The target was holo-[acyl carrier protein] synthase from Mycoplasmopsis.

Target sequence: MFNHNIGLDMTKISRFQELKKSTIIRILSAEEFIEFDELKSDYEKQKFLATRWCIKEAMFKADNAIPAFDKITIIKKQGVYIHSDFMISTTDEDDLIIAVVMKK

Starting binder: DRDRGGDRDRERARLQRLAAEQYPRSAKRIRKRFRDIAEAEGSEEFARKLRRLLKRILKQVKRMLEQEAEDALQ

Every structure and binding outcome described here was predicted by computation, and none was measured.

## Round 1: Q60A

The swap Q60A, in the binder's second helix, sent computed binding up sharply. Q60 had rested against the target's strand residue S89, whereas alanine only grazed S89 and V100. Since no new contact appeared, the likely benefit was the removal of a long polar side chain from a place where the helix lay close to the sheet. This variant became the best design so far.

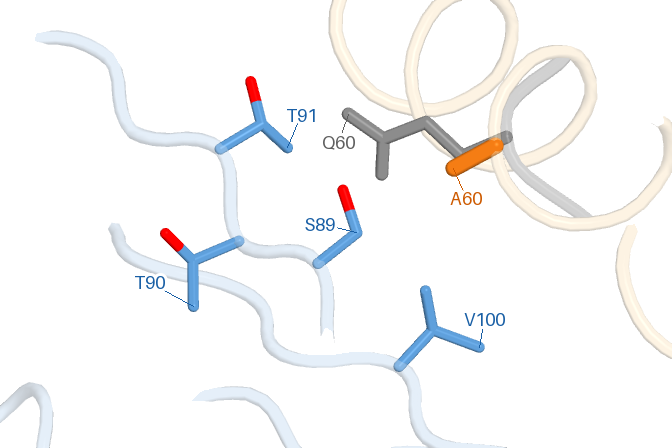
Q60A beside target S89, T91 and V100, with the old side chain gray, the new one orange and target residues blue. In every panel, a dashed line is a polar contact in that particular model; a bond that most other predictions lack is treated as absent in the text.

## Round 2: R33Q and L65Y

With R33Q in the first helix and L65Y in the second, computed binding went up, and both swaps were kept. Residue 33 only brushed target L8 before and after. Tyrosine retained leucine's contact with target M102 and also reached I6, while binder V61 settled against target V100. Wider hydrophobic coverage or removal of a positive charge could have helped, but the round did not separate them.

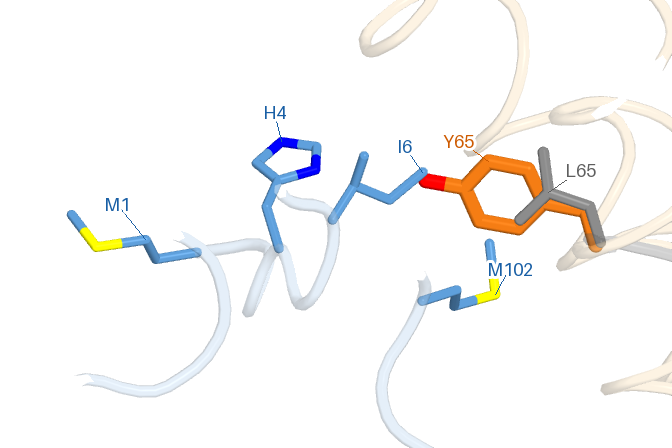
L65Y near target H4, I6 and M102.

## Round 3: R52F and M64Y

Pairing R52F with M64Y drove computed binding far down, and neither was kept. Binder R52 had formed a salt bridge with target E93, and M64 had lain across target M87, I88, S89 and V100 through M102. The variant could not be placed reliably. A rigid tyrosine may have fitted that patch less well than flexible methionine, although the salt-bridging arginine was removed too.

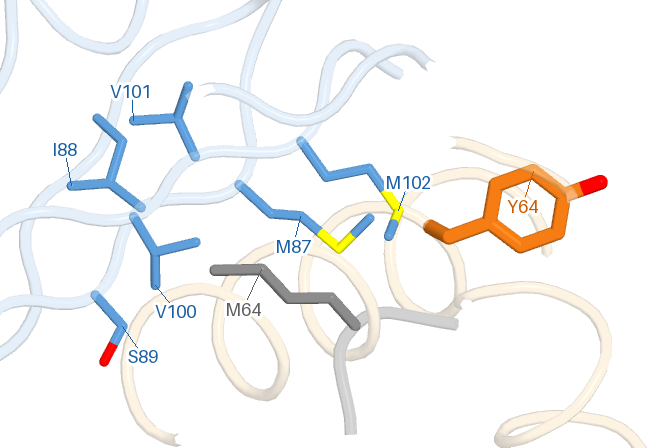
M64Y among target M87 to S89 and V100 to M102, with the variant laid onto the earlier design's pose.

## Round 4: S26N and R56M

Computed binding fell steeply with S26N and R56M, so both were dropped. Binder S26 had skimmed target I6, while R56 had hydrogen-bonded to target T91 and paired with E93. No dependable bound structure emerged. Methionine could not supply arginine's polar interactions, and the larger asparagine might have crowded the first helix against the target. Either swap could have been responsible.

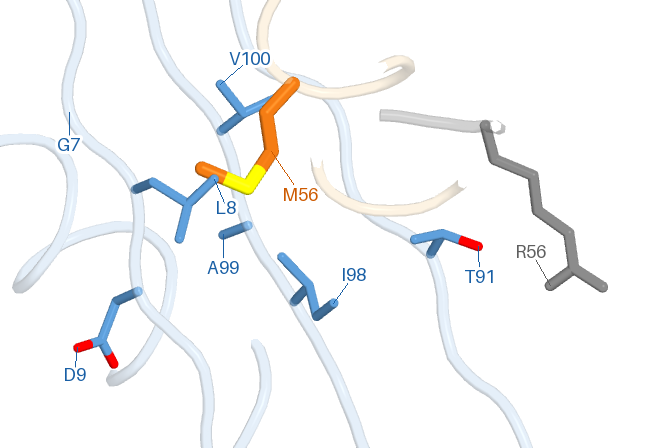
R56M superimposed on the earlier design's pose, with target L8, T91, I98 and V100.

## Round 5: I37K and E68A

I37K and E68A together raised computed binding and joined the best design so far. Lysine still leaned on target M10, presumably through its hydrocarbon stem. E68 had made only glancing contacts around target M87 and M102, whereas alanine sat against the target's loop residues F2 and H4. Binder L18 and A19 also met F2, though L50 lost target M10. Better burial of the F2 ring plausibly contributed, but neither swap was tested alone.

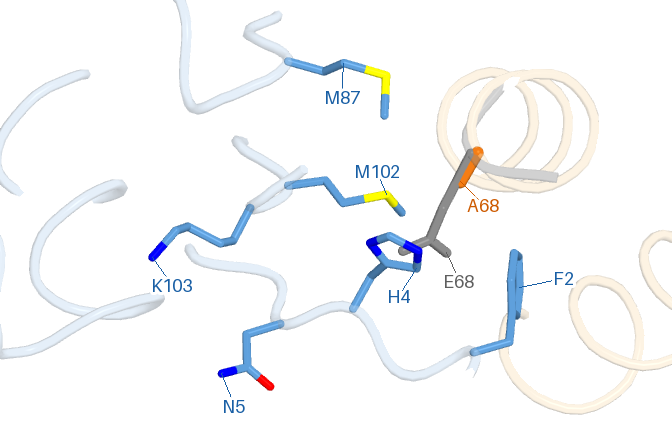
E68A with target F2, H4, M87 and M102.

## Round 6: Q22N and M64V

After Q22N and M64V, computed binding went down a long way, and the pair was discarded. Binder Q22 had lain against target F2 and hydrogen-bonded to its backbone, while M64 had spanned the target strands carrying M87 and M102. The variant's position was uncertain. Both replacements were shorter, so one or both may have failed to reach those partners.

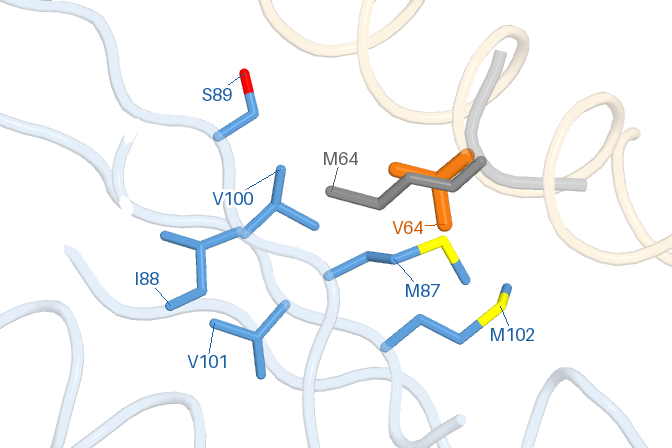
M64V facing target M87 to S89 and V100 to M102.

## Round 7: I57Y

On its own, I57Y brought computed binding down sharply and was not retained. Isoleucine had fitted against target T91, I98 and V100. Tyrosine kept these, added target T90 and A99, and hydrogen-bonded to the backbone of T91 and I98. However, binder K49, L53 and R56 lost packing against target D94, D92 and T91, respectively. The bulky ring probably disturbed the seating of the helix, at a cost its added contacts did not repay.

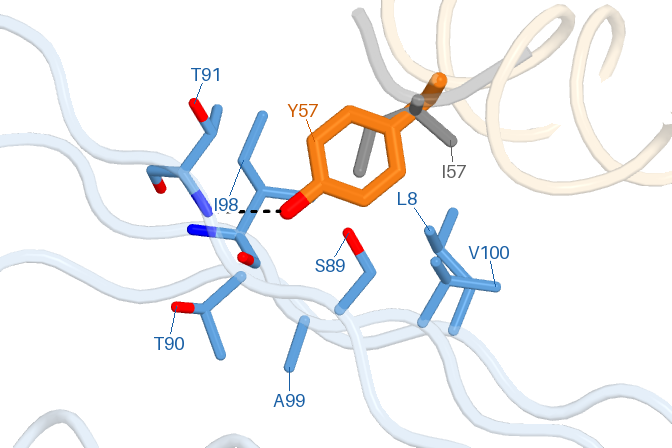
I57Y against target T90, T91, I98, A99 and V100.

## Round 8: Q33G

Q33G left computed binding about the same, and glutamine stayed. Its faint contact with target L8 disappeared with glycine, while binder L50 regained target M10. The glutamine side chain apparently contributed little to the interface.

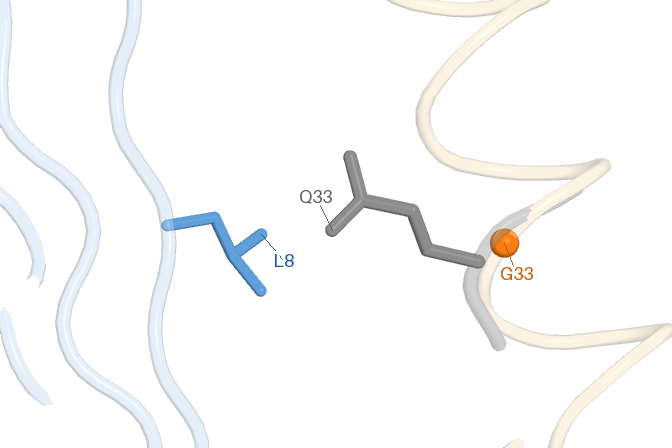
Q33G next to target L8.

## Round 9: F34A and L53R

Computed binding held steady under F34A and L53R, which were not carried forward. Binder F34 had covered target L8, M10 and I98, but alanine scarcely reached M10. Arginine preserved most of L53's packing and took over the hydrogen bond to target T91 and salt bridge to E93, both of which binder R56 lost. Binder E41 also paired with target K12. These gains may have offset the missing ring, or the ring may have mattered less than its contacts suggested.

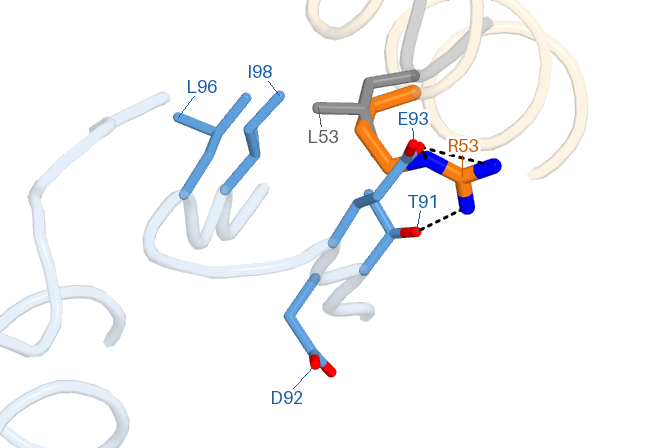
L53R with target T91, D92, E93, L96 and I98.

## Round 10: R52H and R56H

The double swap R52H and R56H made no appreciable difference to computed binding, and the arginines remained. Both salt bridges to target E93 vanished, as did the hydrogen bond to T91, although H56 still rested on T91. Those polar interactions therefore seemed dispensable, making their loss alone an unlikely explanation for rounds 3 and 4.

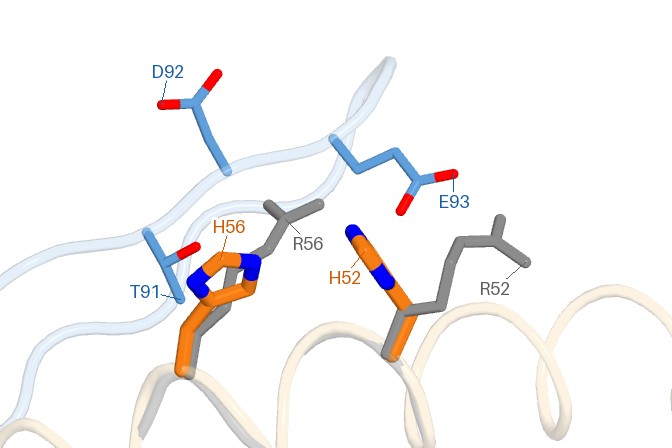
R52H and R56H alongside target T91, D92 and E93.

## Round 11: A60T and A68L

When A60T was combined with A68L, computed binding went down, so both alanines stayed. Threonine, like alanine, only grazed target S89 and V100. Leucine kept target F2 but exchanged H4 for M87, M102 and K104. Farther along the helix, binder L53 and R56 lost packing on target T91. Extra bulk at either swapped position may have shifted the helix on the sheet.

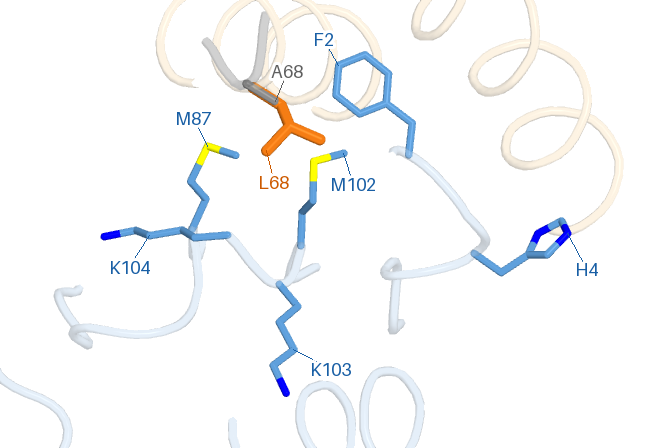
A68L amid target F2, H4, M87, M102 and K104.

## Round 12: K37V and M64W

K37V with M64W produced a large drop in computed binding and was set aside. Binder K37 had contacted target M10, and M64 the patch around target M87 and M102, but the new complex was too uncertain to assign contacts. Tyrosine, valine and tryptophan at 64 had now each accompanied a steep fall. That suggested a need for methionine's slender, flexible shape, though each had come with another swap.

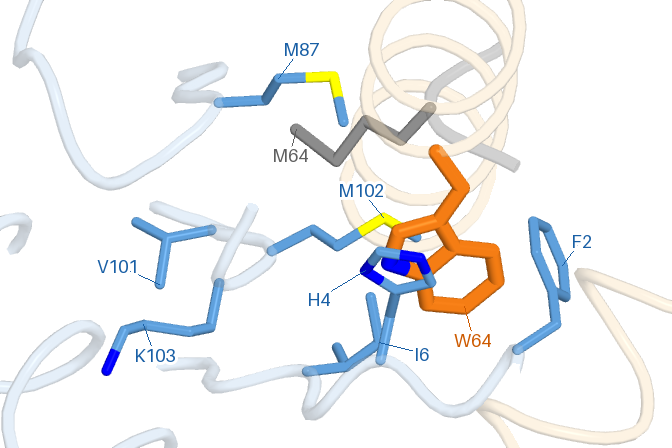
M64W overlaid on the earlier design's pose, near target F2, I6, M87 and M102.

## Round 13: K37R and L53I

With K37R and L53I, computed binding was essentially unchanged, and neither was adopted. Arginine lay on target M10 as lysine had. Isoleucine kept target E93 and I98 but gave up leucine's packing on T91, D92 and L96, suggesting that this broader footprint was not required.

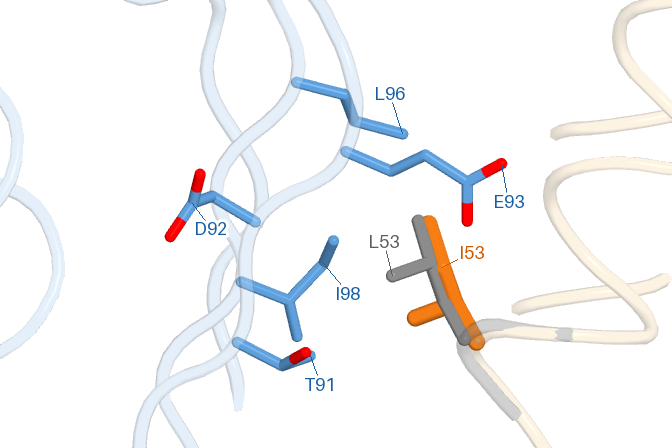
L53I beside target T91, D92, E93, L96 and I98.

## Round 14: L53A

The single swap L53A also left computed binding level, and leucine was retained. Alanine made only light contact with target T91, E93 and I98, where leucine had packed closely. Binder R52 gained packing on target E93, and binder E41 paired with target K12. Position 53 appeared forgiving, perhaps because other side chains could adjust.

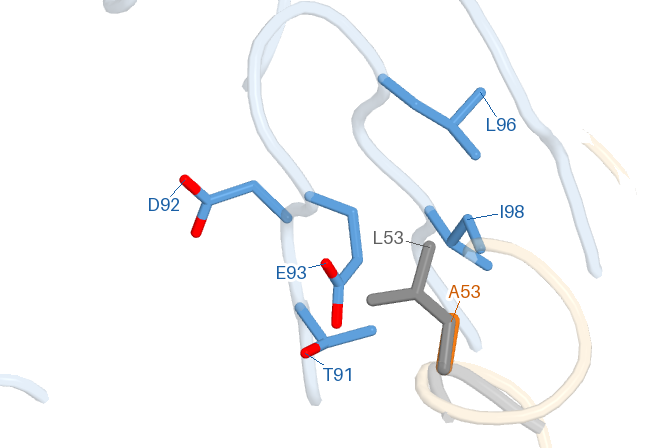
L53A opposite target T91, D92, E93, L96 and I98.

## Round 15: V61R

Computed binding plunged with V61R, and the swap was rejected. Valine had sat against target V100, while the arginine variant had no trustworthy placement. A long, charged side chain was probably hard to accommodate on this hydrophobic part of the sheet, where it would have had to shed water as well as find room.

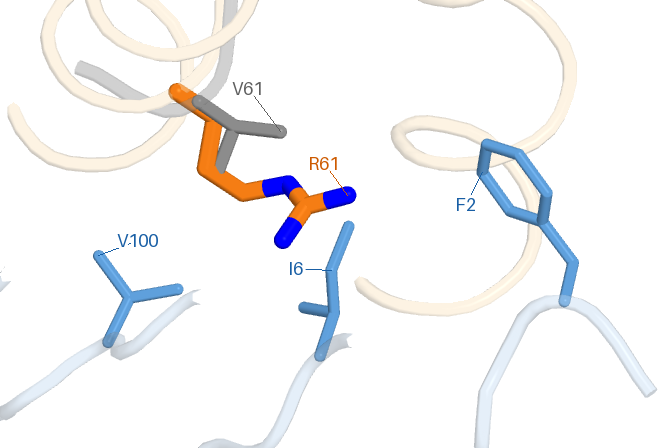
V61R near target F2, I6 and V100.

## Round 16: L18I and L53R

L18I and L53R moved computed binding neither clearly up nor down, leaving the best design so far in place. Isoleucine maintained leucine's contact with target F2. R53 again hydrogen-bonded to target T91 and paired with E93, while binder R56 lost its hold on T91. As in round 9, the new arginine seemed mainly to replace existing interactions.

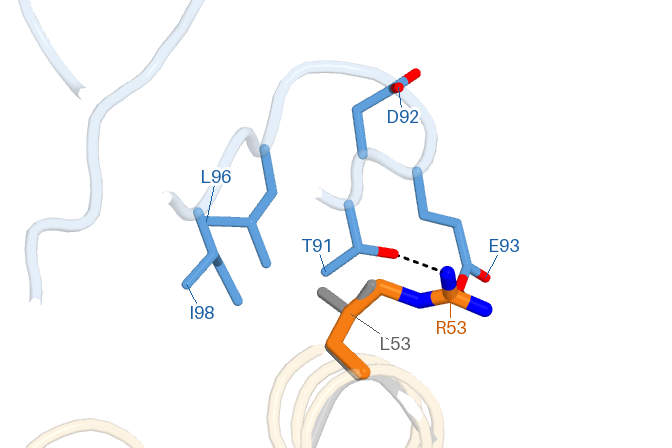
L53R shown with target T91, E93 and I98.

## Round 17: Y65L

The reversal Y65L gave about the same computed binding, so tyrosine stayed. Leucine kept target M102 and touched F2 in place of I6, while binder Q22 gained a hydrogen bond to the backbone of target H4. Either hydrophobic side chain appeared adequate. Because the binder had changed since round 2, this did not settle which swap had produced that earlier rise.

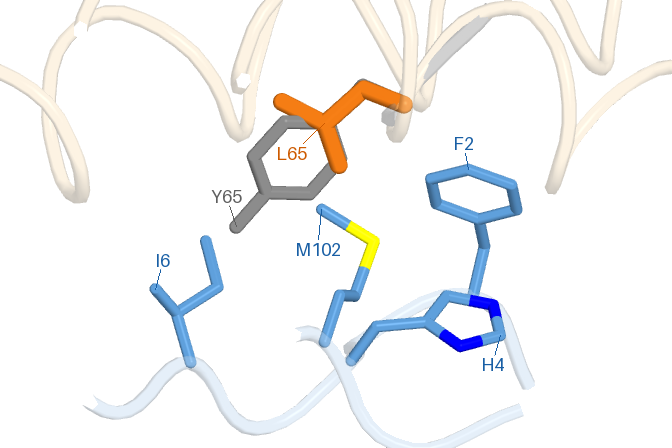
Y65L with target F2, H4, I6 and M102.

## The resulting design

The best design overall came from round 5 and carried R33Q, I37K, Q60A, L65Y and E68A. Its computed binding was far above that of the start, and its interface was predicted with confidence.

Final binder: DRDRGGDRDRERARLQRLAAEQYPRSAKRIRKQFRDKAEAEGSEEFARKLRRLLKRILKAVKRMYEQAAEDALQ

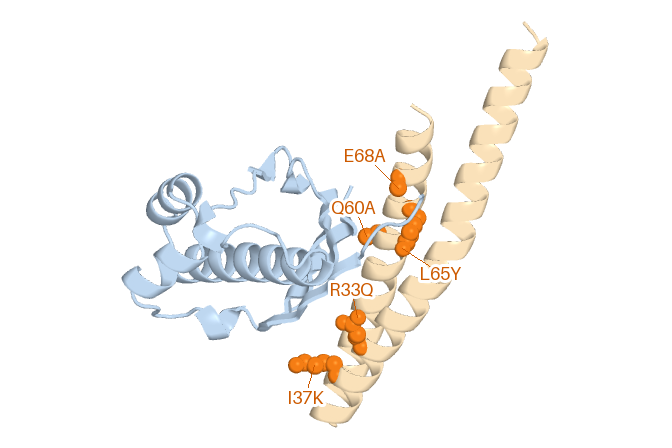
The whole final complex, with the target pale blue, the binder pale orange and side chains that differ from the start as orange spheres.

## What the predictions favored

The predictions favored a second helix lying close against the target's strands, with binder positions 57, 60, 61 and 64 apparently carrying the interface. That meant compact hydrophobic residues at 57 and 61, over target I98 and V100, and alanine at 60 opposite target S89. Methionine was preferred at 64, across target M87 and M102, although that evidence came only from paired swaps. Covering target F2 with binder L18, A19, Q22 and a small residue at 68 also went with better computed binding.

Other binder positions allowed more freedom. Position 53 accepted leucine, isoleucine, alanine or arginine, 65 took tyrosine or leucine, 37 took lysine or arginine, and 33 needed no side chain. Histidines could replace the arginines paired with target E93.

The clearest things to avoid were tyrosine's bulk at 57, a long charged residue at 61 and glutamine at 60, followed by replacing M64 or enlarging 60 and 68 together. Close fit along this helix face appeared to matter more to predicted binding than additional hydrogen bonds or salt bridges.